# Sequence edits in a minibinder against molybdopterin synthase

The binder covers a mixed surface of helices, strands and loops on the catalytic subunit of molybdopterin synthase from Verrucomicrobiota. It is 93 residues long and meets this surface with two helices, here called helix 1 and helix 2, and a C-terminal loop. All structures and outcomes described here are computed predictions, and none comes from an experiment.

Target sequence: MANPVCEVLLTEAQLNVPENRVDLAAGARVDFQGIVRGSEDGREIEGIDYEAHREMAEHQLKQIAQQAAIEFGLGSVIIHHRIGFVAVGEPSLFTRACSGHREAAFQASRWIVEELKKKVPIWKRPRFRSNALRRASRPPSRRSGVASSEGATV

Starting binder sequence: GTRRRREYVEEGLTVVVDQTDESAEVEVDADPARMSSGAWDALLAVMDEAKKAPRARVRVRGSGAVARSPKFLELKRYLELMIDIPDSEWRDY

Co-folded model of the target and the binder:
């Protein structure tokens, strides 16, 4: 296939596992899900608030997908990242790497996640679970004053 | 150490980087409503390299009405955060 299919998405909605509308020449598909765990630094959390500048993050996701497709010879690459609040047990990231060969698909999947962690400006703010003392009420709204919502102030 | 100054000019974007072994100073003049795909490529490559320096700073400017636009102000804020936020807060998988 001359042109790999690259699909990137930033969304506030719950992530859907994309259907496999398959290229019959693909011999391997590796899906990865980053799932929000119940603790951060040994402390229980309710979830993670993910925040990003949309255009900047989407551009970087697209660059990573395209580079992976070239570097590993992939037929298709999917990178979906959730923004906003993602509860414990929900996926915040889905990736798919499709290749004719399993080694390339595994290598690409790992490489994509590593590049996401290094380069994509999506930052996280854990919401630590409290015994009602710290979180008796939770205002849901967020405004352009993102600096006031950085973890250092809470 | 070695000092390098580089300039990148793309549609909607001028970036000047002044870099040494210990510092990177990035000046960004941007109109994000007009930035081409090549402009985004250049900006993100510069920011990724600059933030590796022990002391990185960014100044973000827009011309006239652009400087007051919501798209510009949002971009400026996130470029500043990109320099200021530790890498550990950008990863979570």
């Amino acid at each position: 296939m001359a042109n790999p299919v690259c699909e990137v998405l930033l969304t506030e909605a719950q992530l859907n596992v994309p259907e496999n509308r398959v290229d019959l020449a693909a011999g391997a598909r590796v899906d990865f899900q980053g799932i929000v765990r119940g603790s951060e630094d040994g402390r229980e959390i309710e979830g993670i608030d993910y925040e990003a500048h949309r255009e900047m993050a989407e551009h970087q996701l697209k660059q990573i997908a395209q580079q992976a497709a070239i570097e590993f010879g992939l037929g298709s690459v999917i990178i979906h990242h959730r923004i906003g609040f993602v509860a414990v047990g929900e996926p915040s990231l889905f990736t798919r790497a499709c290749s004719g060969h399993r080694e390339a698909a595994f290598q690409a999947s790992r490489w994509i996640v590593e590049e996401l962690k290094k380069k994509v400006p999506i930052w996280k703010r854990p919401r630590f679970r409290s015994n009602a003392l710290r979180r008796a009420s939770r205002p849901p709204s967020r405004r352009s004053g993102v600096a006031s919502s950085e973890g250092a102030t809470v | 150490g070695t000092r390098r100054r580089r300039e990148y000019v793309e549609e909607g974007l001028t970036v000047v980087v002044d870099q040494t072994d210990e510092s990177a100073e990035v000046e960004v003049d941007a109109d994000p409503a007009r930035m081409s795909s090549g402009a985004w490529d250049a900006l993100l490559a510069v920011m990724d390299e600059a933030k590796k320096a022990p002391r990185a700073r960014v100044r973000v400017r827009g011309s006239g009405a652009v400087a007051r636009s919501p798209k510009f102000l949002e971009l400026k804020r996130y470029l500043e955060l990109m320099i200021d936020i530790p890498d550990s807060e950008w990863r979570d998988y």

Each step is made from, and compared with, the parent sequence, meaning the best design up to that point. Edits always refer to the binder.

## Step 1: R77Q

Arg77, on helix 2, has no persistent contact with the target in the starting design. Replacing it with glutamine is predicted to destabilize the complex greatly, and the variant has no reliable placement. The starting contacts do not explain this result.

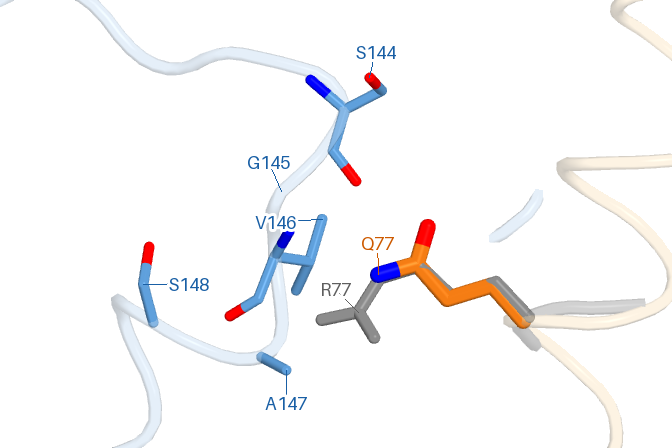
R77Q overlaid on the parent pose near target residues Ser144 to Ser148, with the old side chain in gray, the new one in orange and target residues in blue. In every panel, a dashed line is a polar contact in that particular model; the description keeps to bonds found in a majority of the models.

## Step 2: D48N

Asp48, on helix 1, only grazes target Lys118 and Lys119. With asparagine here, predicted binding is much stronger, and the variant becomes the parent sequence.

The binder shifts, and Asn48 hydrogen-bonds to target Gln60 and the backbone of Lys119 while packing against that lysine. Binder Asp92 loses its contact with target Lys124. The likely advantage is that an amide can donate hydrogen bonds, which a charged carboxylate cannot.

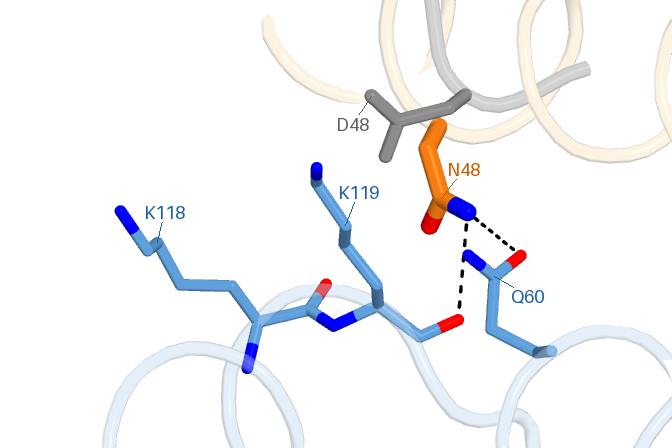
D48N beside target Gln60, Lys118 and Lys119.

## Step 3: L79F

Leu79, on helix 2, rests against target Met56. Phenylalanine in its place is strongly disfavored by the calculation, which finds no dependable binding arrangement. The rigid ring is probably too bulky for the space that leucine fills.

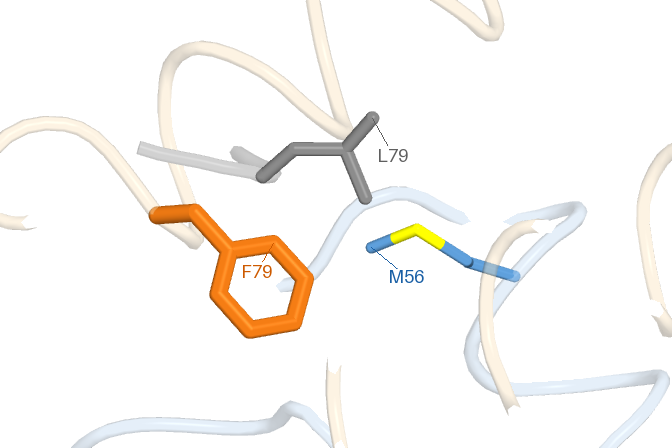
L79F overlaid on the parent pose next to target Met56.

## Step 4: R77L

In the current parent sequence, Arg77 forms a salt bridge with target Glu51. The leucine variant comes out far behind in the prediction, without a well-defined pose. Both neutral replacements fare badly, which suggests that the positive charge matters, although the bridge was not evident in the starting design.

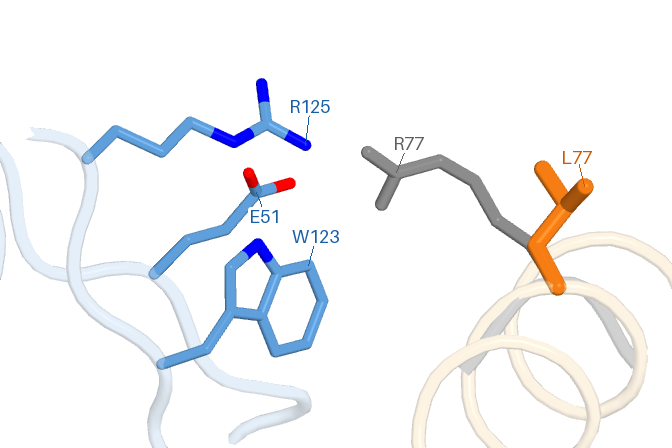
R77L overlaid on the parent pose, with target Glu51, Trp123 and Arg125.

## Step 5: I85L

Ile85, in the C-terminal loop, lies against target Trp123. Changing it to leucine leaves predicted binding about the same, and the edit is not kept. Leu85 touches the same tryptophan, so this contact appears to tolerate either branching pattern.

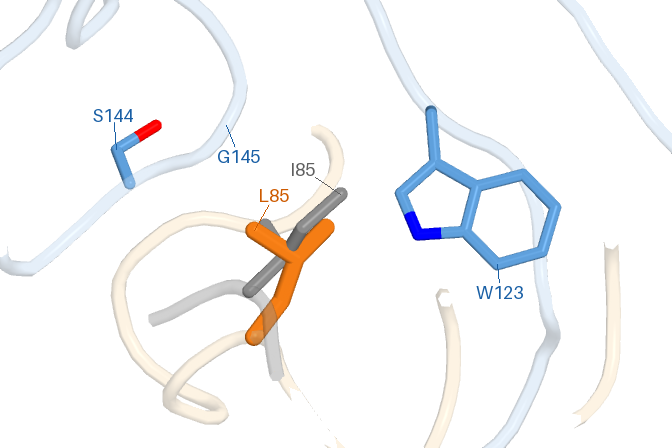
I85L with target Trp123, Ser144 and Gly145.

## Step 6: Y78W/L79H/E89F

On helix 2, Tyr78 hydrogen-bonds to target Glu51 and contacts Glu51, Ala52, His53 and Met56. Binder Leu79 also touches that methionine, and Glu89 in the loop makes a backbone hydrogen bond with target Lys124.

Together the edits are predicted to impair binding severely, leaving the binder's position uncertain. A larger ring at 78 and a polar one at 79 may disrupt packing around target Met56, but the individual effects cannot be separated.

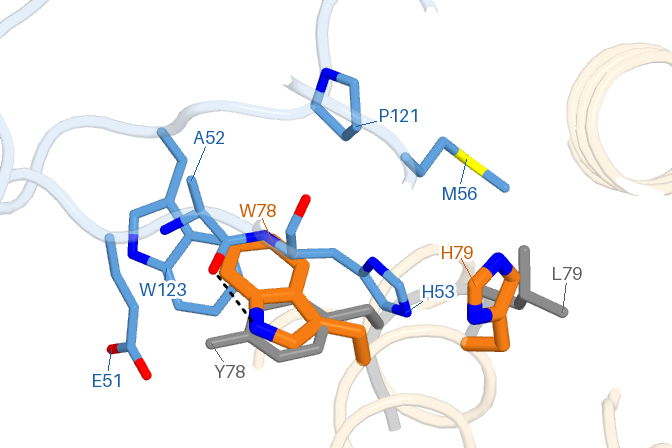
Y78W and L79H among target Glu51, Ala52, His53, Met56, Pro121 and Trp123.

## Step 7: L44Q

Leu44 extends from helix 1 to target Met56, Gln60 and Pro121. Predicted binding is much weaker with glutamine, and no trustworthy pose emerges. A polar amide in this largely nonpolar patch would probably give up its water without finding adequate hydrogen-bond partners.

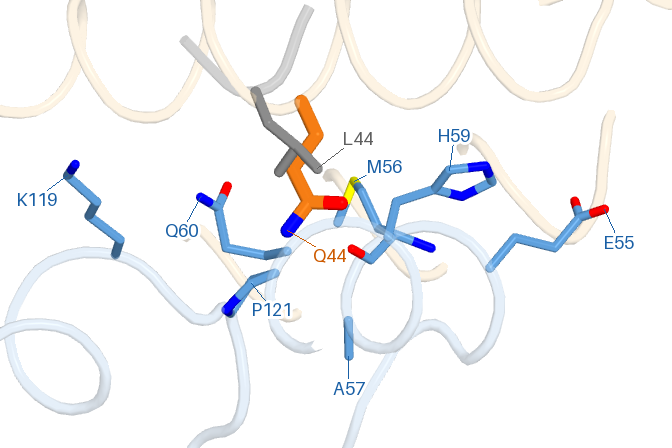
L44Q overlaid on the parent pose, near target residues including Met56, His59, Gln60 and Pro121.

## Step 8: L75Y

Leu75 is another helix 2 residue in contact with target Met56. The calculation strongly disfavors tyrosine here and cannot place the variant with any certainty. As at position 79, an aromatic ring may crowd a space suited to leucine.

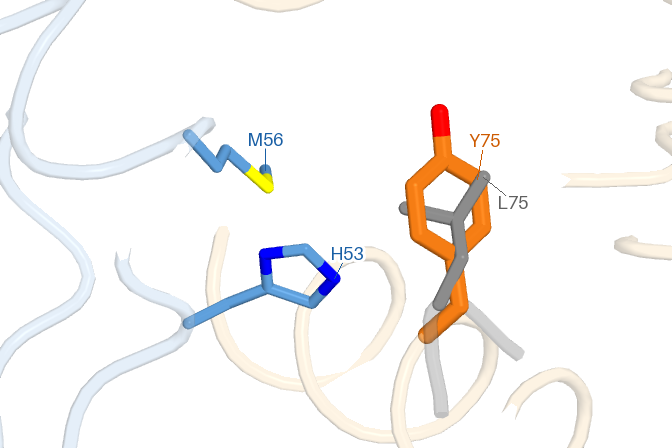
L75Y beside target His53 and Met56.

## Step 9: Y78V

Tyr78, which hydrogen-bonds to target Glu51 and also covers Ala52, His53 and Met56, is now edited alone. Valine comes out behind in the prediction and is not carried forward.

In a shifted pose, Val78 touches target His53, Met56 and Trp123 but cannot bond to Glu51. Binder Asn48 and Glu89 lose their hydrogen bonds to the target backbone, and binder Arg91 no longer packs against target Ile122. Tyrosine thus seems to help align the wider interface.

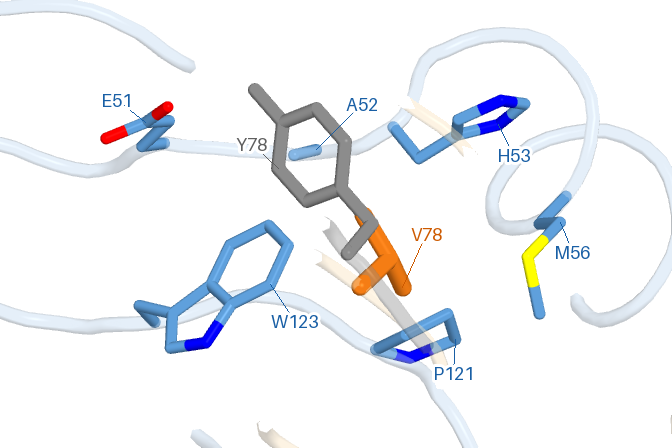
Y78V with target Glu51, Ala52, His53, Met56, Pro121 and Trp123.

## Step 10: W40N/E89M/Y93Q

Trp40, on helix 1, spans target His53, Glu55, Met56 and His59, and binder Glu89 pairs with the backbone of target Lys124. The binder's terminal Tyr93 sits among target Phe32, His81, Leu93, Val113 and Lys117, hydrogen-bonding to the histidine.

This combination is predicted to destabilize the complex greatly, and it yields no convincing pose. Replacing two broad aromatic contacts with small amides is a plausible cause, though no edit is isolated.

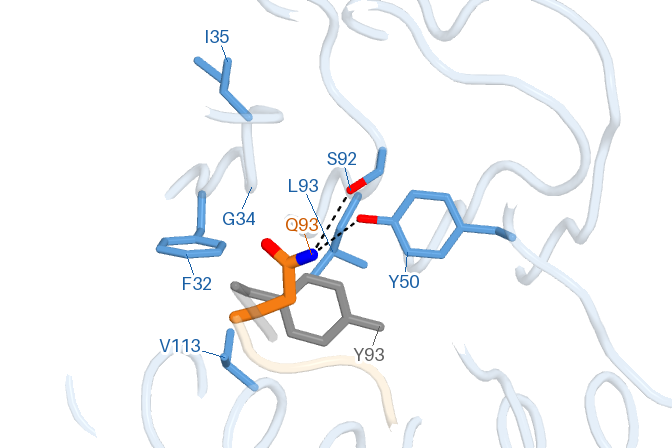
Y93Q near target residues including Phe32, Tyr50, Leu93 and Val113.

## Step 11: L81K

Leu81, on helix 2, contacts target Trp123. Lysine at this position is predicted to improve binding and enters the parent sequence.

Lys81 still lies against the tryptophan and adds a salt bridge with target Glu51. It probably suits this boundary between nonpolar and acidic surface because its methylene groups preserve the packing while its amine reaches the carboxylate.

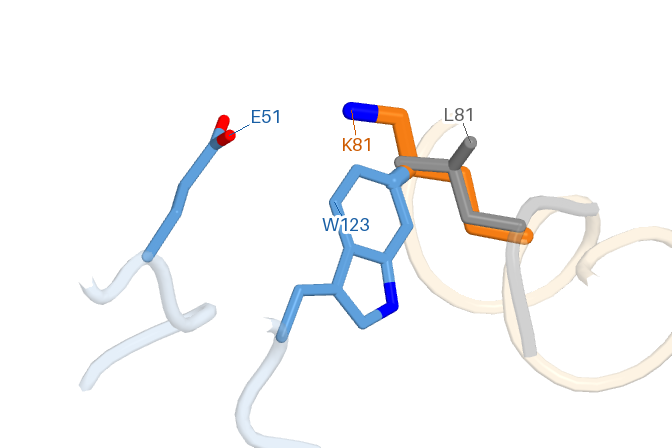
L81K with target Glu51 and Trp123.

## Step 12: K51R/E89L/R91V

Binder Lys51, on helix 1, hydrogen-bonds to the backbone of target Lys118. In the binder's loop, Glu89 and Arg91 pair backbone to backbone with target Lys124 and Ile122, respectively. Arg91 also bonds to the target backbone at Leu116, Lys117 and Val120, and rests on Lys117, Val120 and Ile122.

The variant comes out ahead in the prediction, and all three edits are carried forward. Arg51 keeps the bond to target Lys118, and both backbone pairings persist. Val91 gives up arginine's other hydrogen bonds and packs against target Tyr50 and Ile122. Nonpolar packing may suit that spot better, but the gain cannot be assigned to one edit.

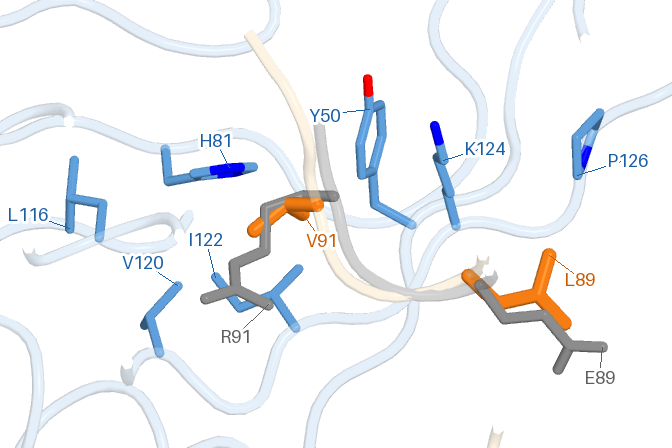
R91V and E89L near target residues including Tyr50, Val120, Ile122 and Lys124.

## Step 13: V91A

Val91 touches target Tyr50 and Ile122 and pairs with the latter's backbone. Shortening it to alanine makes little difference to predicted binding, so valine stays. Ala91 retains these contacts, and binder Asp92 gains a salt bridge with target Lys124. Backbone pairing may matter more here than side-chain size.

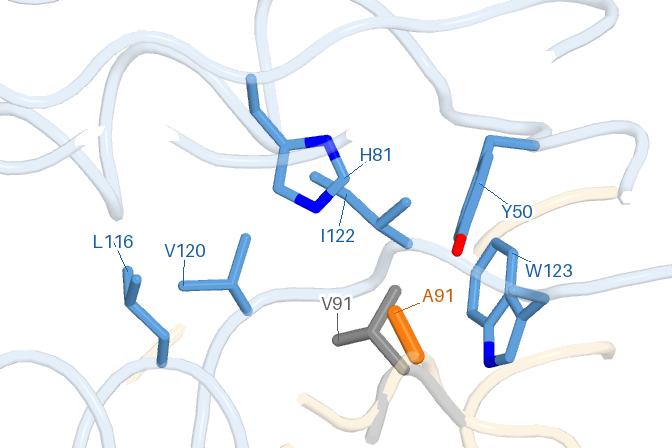
V91A near target residues including Tyr50, Ile122 and Trp123.

## Step 14: D41Q

Binder Asp41, on helix 1, lies against target Gln63. The glutamine variant comes out about level in the prediction and is not adopted.

Gln41 keeps that contact. Binder Leu75 and Leu79 regain packing with target Met56, and binder Asp92 forms a salt bridge with target Lys124, while binder Trp40 loses a hydrogen bond to target Glu55. These changes may offset one another.

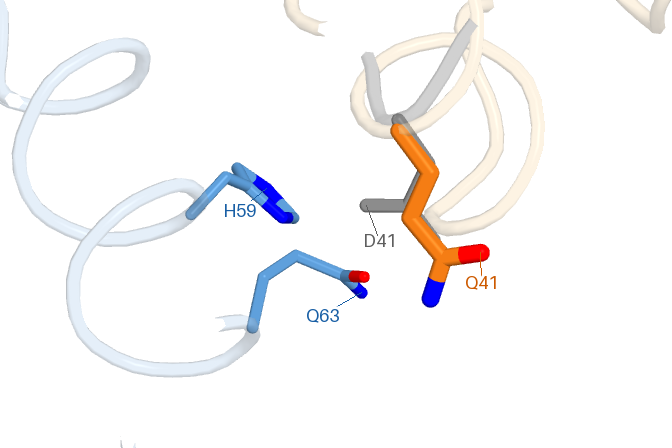
D41Q beside target His59 and Gln63.

## Step 15: L44Y/M82N/V91S

Leu44 now contacts target Met56, His59 and Gln60. Met82, on helix 2, reaches target Met56, Pro121 and Trp123, and binder Val91 meets target Tyr50 and Ile122.

With all three replaced, predicted binding is far weaker, and the binding geometry is unresolved. Crowding at 44 and lost hydrophobic packing at 82 are possible causes, and a contribution from Ser91 cannot be excluded.

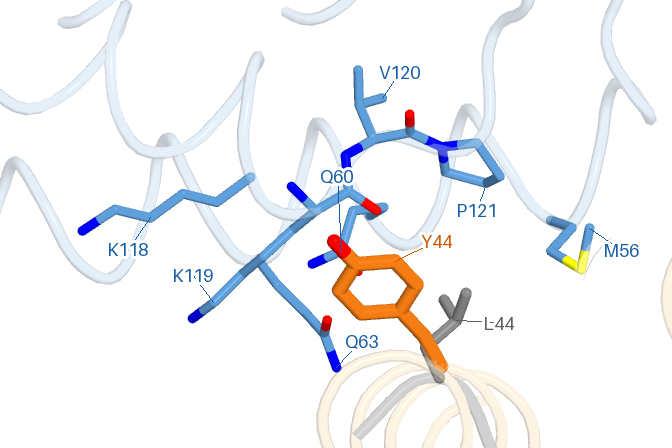
L44Y overlaid on the parent pose, near target residues including Met56, Gln60, Lys119 and Pro121.

## Step 16: W40D/K81L/S88Y

Trp40 covers target His53, Glu55, Met56 and His59 and hydrogen-bonds to Glu55. Binder Lys81 engages target Glu51 and Trp123, whereas Ser88 in the loop only brushes target Lys124. The set is heavily disfavored by the calculation.

The binder moves, and its Asp40 makes no lasting contact. Leu81 meets target His53 and Pro121 without the salt bridge, and Tyr88 remains marginal. Binder Val91 gains contact with target Trp123, but helix 1 loses interactions with target His59, Gln60 and Gln63. Reversing step 11 probably contributes, as may exchanging tryptophan for an acid near target Glu55.

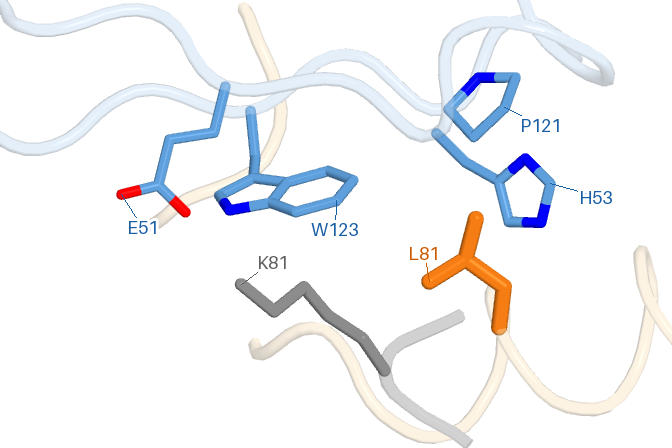
K81L with target Glu51, His53, Pro121 and Trp123.

## Step 17: Y93R

Binder Tyr93 occupies the pocket formed by target Phe32, His81, Leu93, Val113 and Lys117, with a hydrogen bond to His81. Arginine here is predicted to impair binding sharply.

Arg93 leaves the pocket and only skims target Glu40 and Lys124. On helix 1, Trp40 loses its packing with target His53 and its bond to Glu55, while binder Asp41 trades contact with target Gln63 for a bond to His59. The largely hydrophobic pocket likely suits an aromatic ring much better than a charged group.

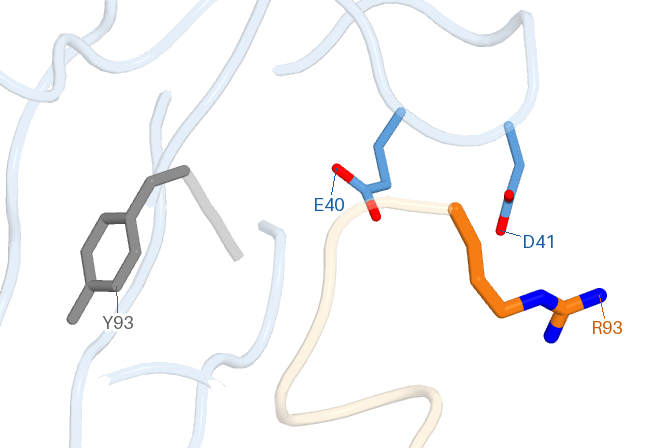
Y93R, with the parent binder overlaid on the variant's pose, near target Glu40 and Asp41.

## Step 18: N48Y/R51K/L75F

Asn48 hydrogen-bonds to target Gln60 and the Lys119 backbone, and binder Arg51 to the backbone of target Lys118. Binder Leu75 is now only in glancing contact with target His53 and Met56. This variant falls far behind in the prediction.

Tyr48 packs against target Lys118 and Lys119 and bonds to the backbone at Lys119 and Val120, but no longer to Gln60. Binder Lys51 has no stable partner. Phe75 and Leu79 both reach target Met56, while binder Trp40 and Asp41 lose interactions. The bulkier residues may unsettle helix 1, although their effects are not separated.

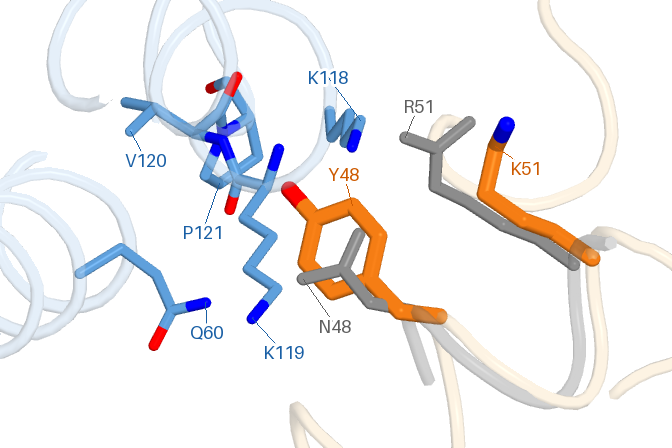
N48Y and R51K with target Gln60 and Lys118 to Pro121.

## The best design and what the target favors

The best design carries D48N/K51R/L81K/E89L/R91V, from steps 2, 11 and 12. Its predicted binding is much stronger than that of the starting design, and its interface is modelled with confidence.

Final binder sequence: GTRRRREYVEEGLTVVVDQTDESAEVEVDADPARMSSGAWDALLAVMNEARKAPRARVRVRGSGAVARSPKFLELKRYLEKMIDIPDSLWVDY

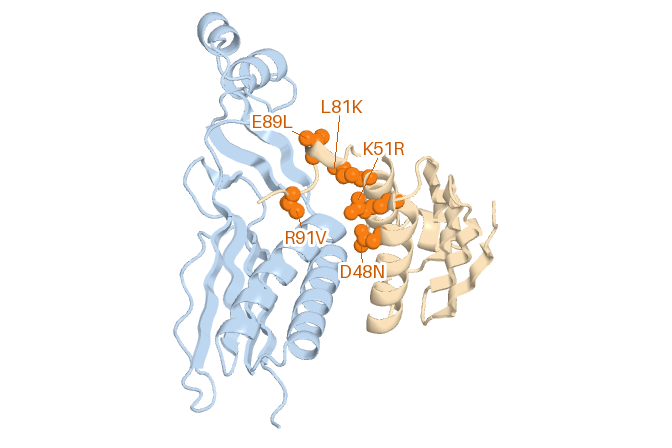
The whole final complex, with the target in pale blue, the binder in pale orange and side chains that differ from the start as orange spheres.

The predictions favor a hydrophobic center around target Met56, supplied by binder Trp40, Leu44 and Met82 and flanked by leucines at 75 and 79. Beside it, they favor asparagine at 48 for hydrogen bonds to target Gln60 and the Lys119 backbone. Target Glu51 is best served by binder Tyr78 together with positive side chains at 77 and 81.

In the favored arrangement, the binder's loop pairs with the backbone of target Ile122 and Lys124. It also sets binder Ile85 and Trp90 against target Trp123, and binder Tyr93 in the pocket beside target His81. Leucine at 85, alanine at 91 and, on helix 1, glutamine at 41 are tolerated.

The calculations argue against a polar residue at 44, aromatic rings at 75 or 79, a neutral residue at 77, and the loss of tyrosine at 78 or 93. They also support keeping Trp40, although that evidence comes only from combined edits.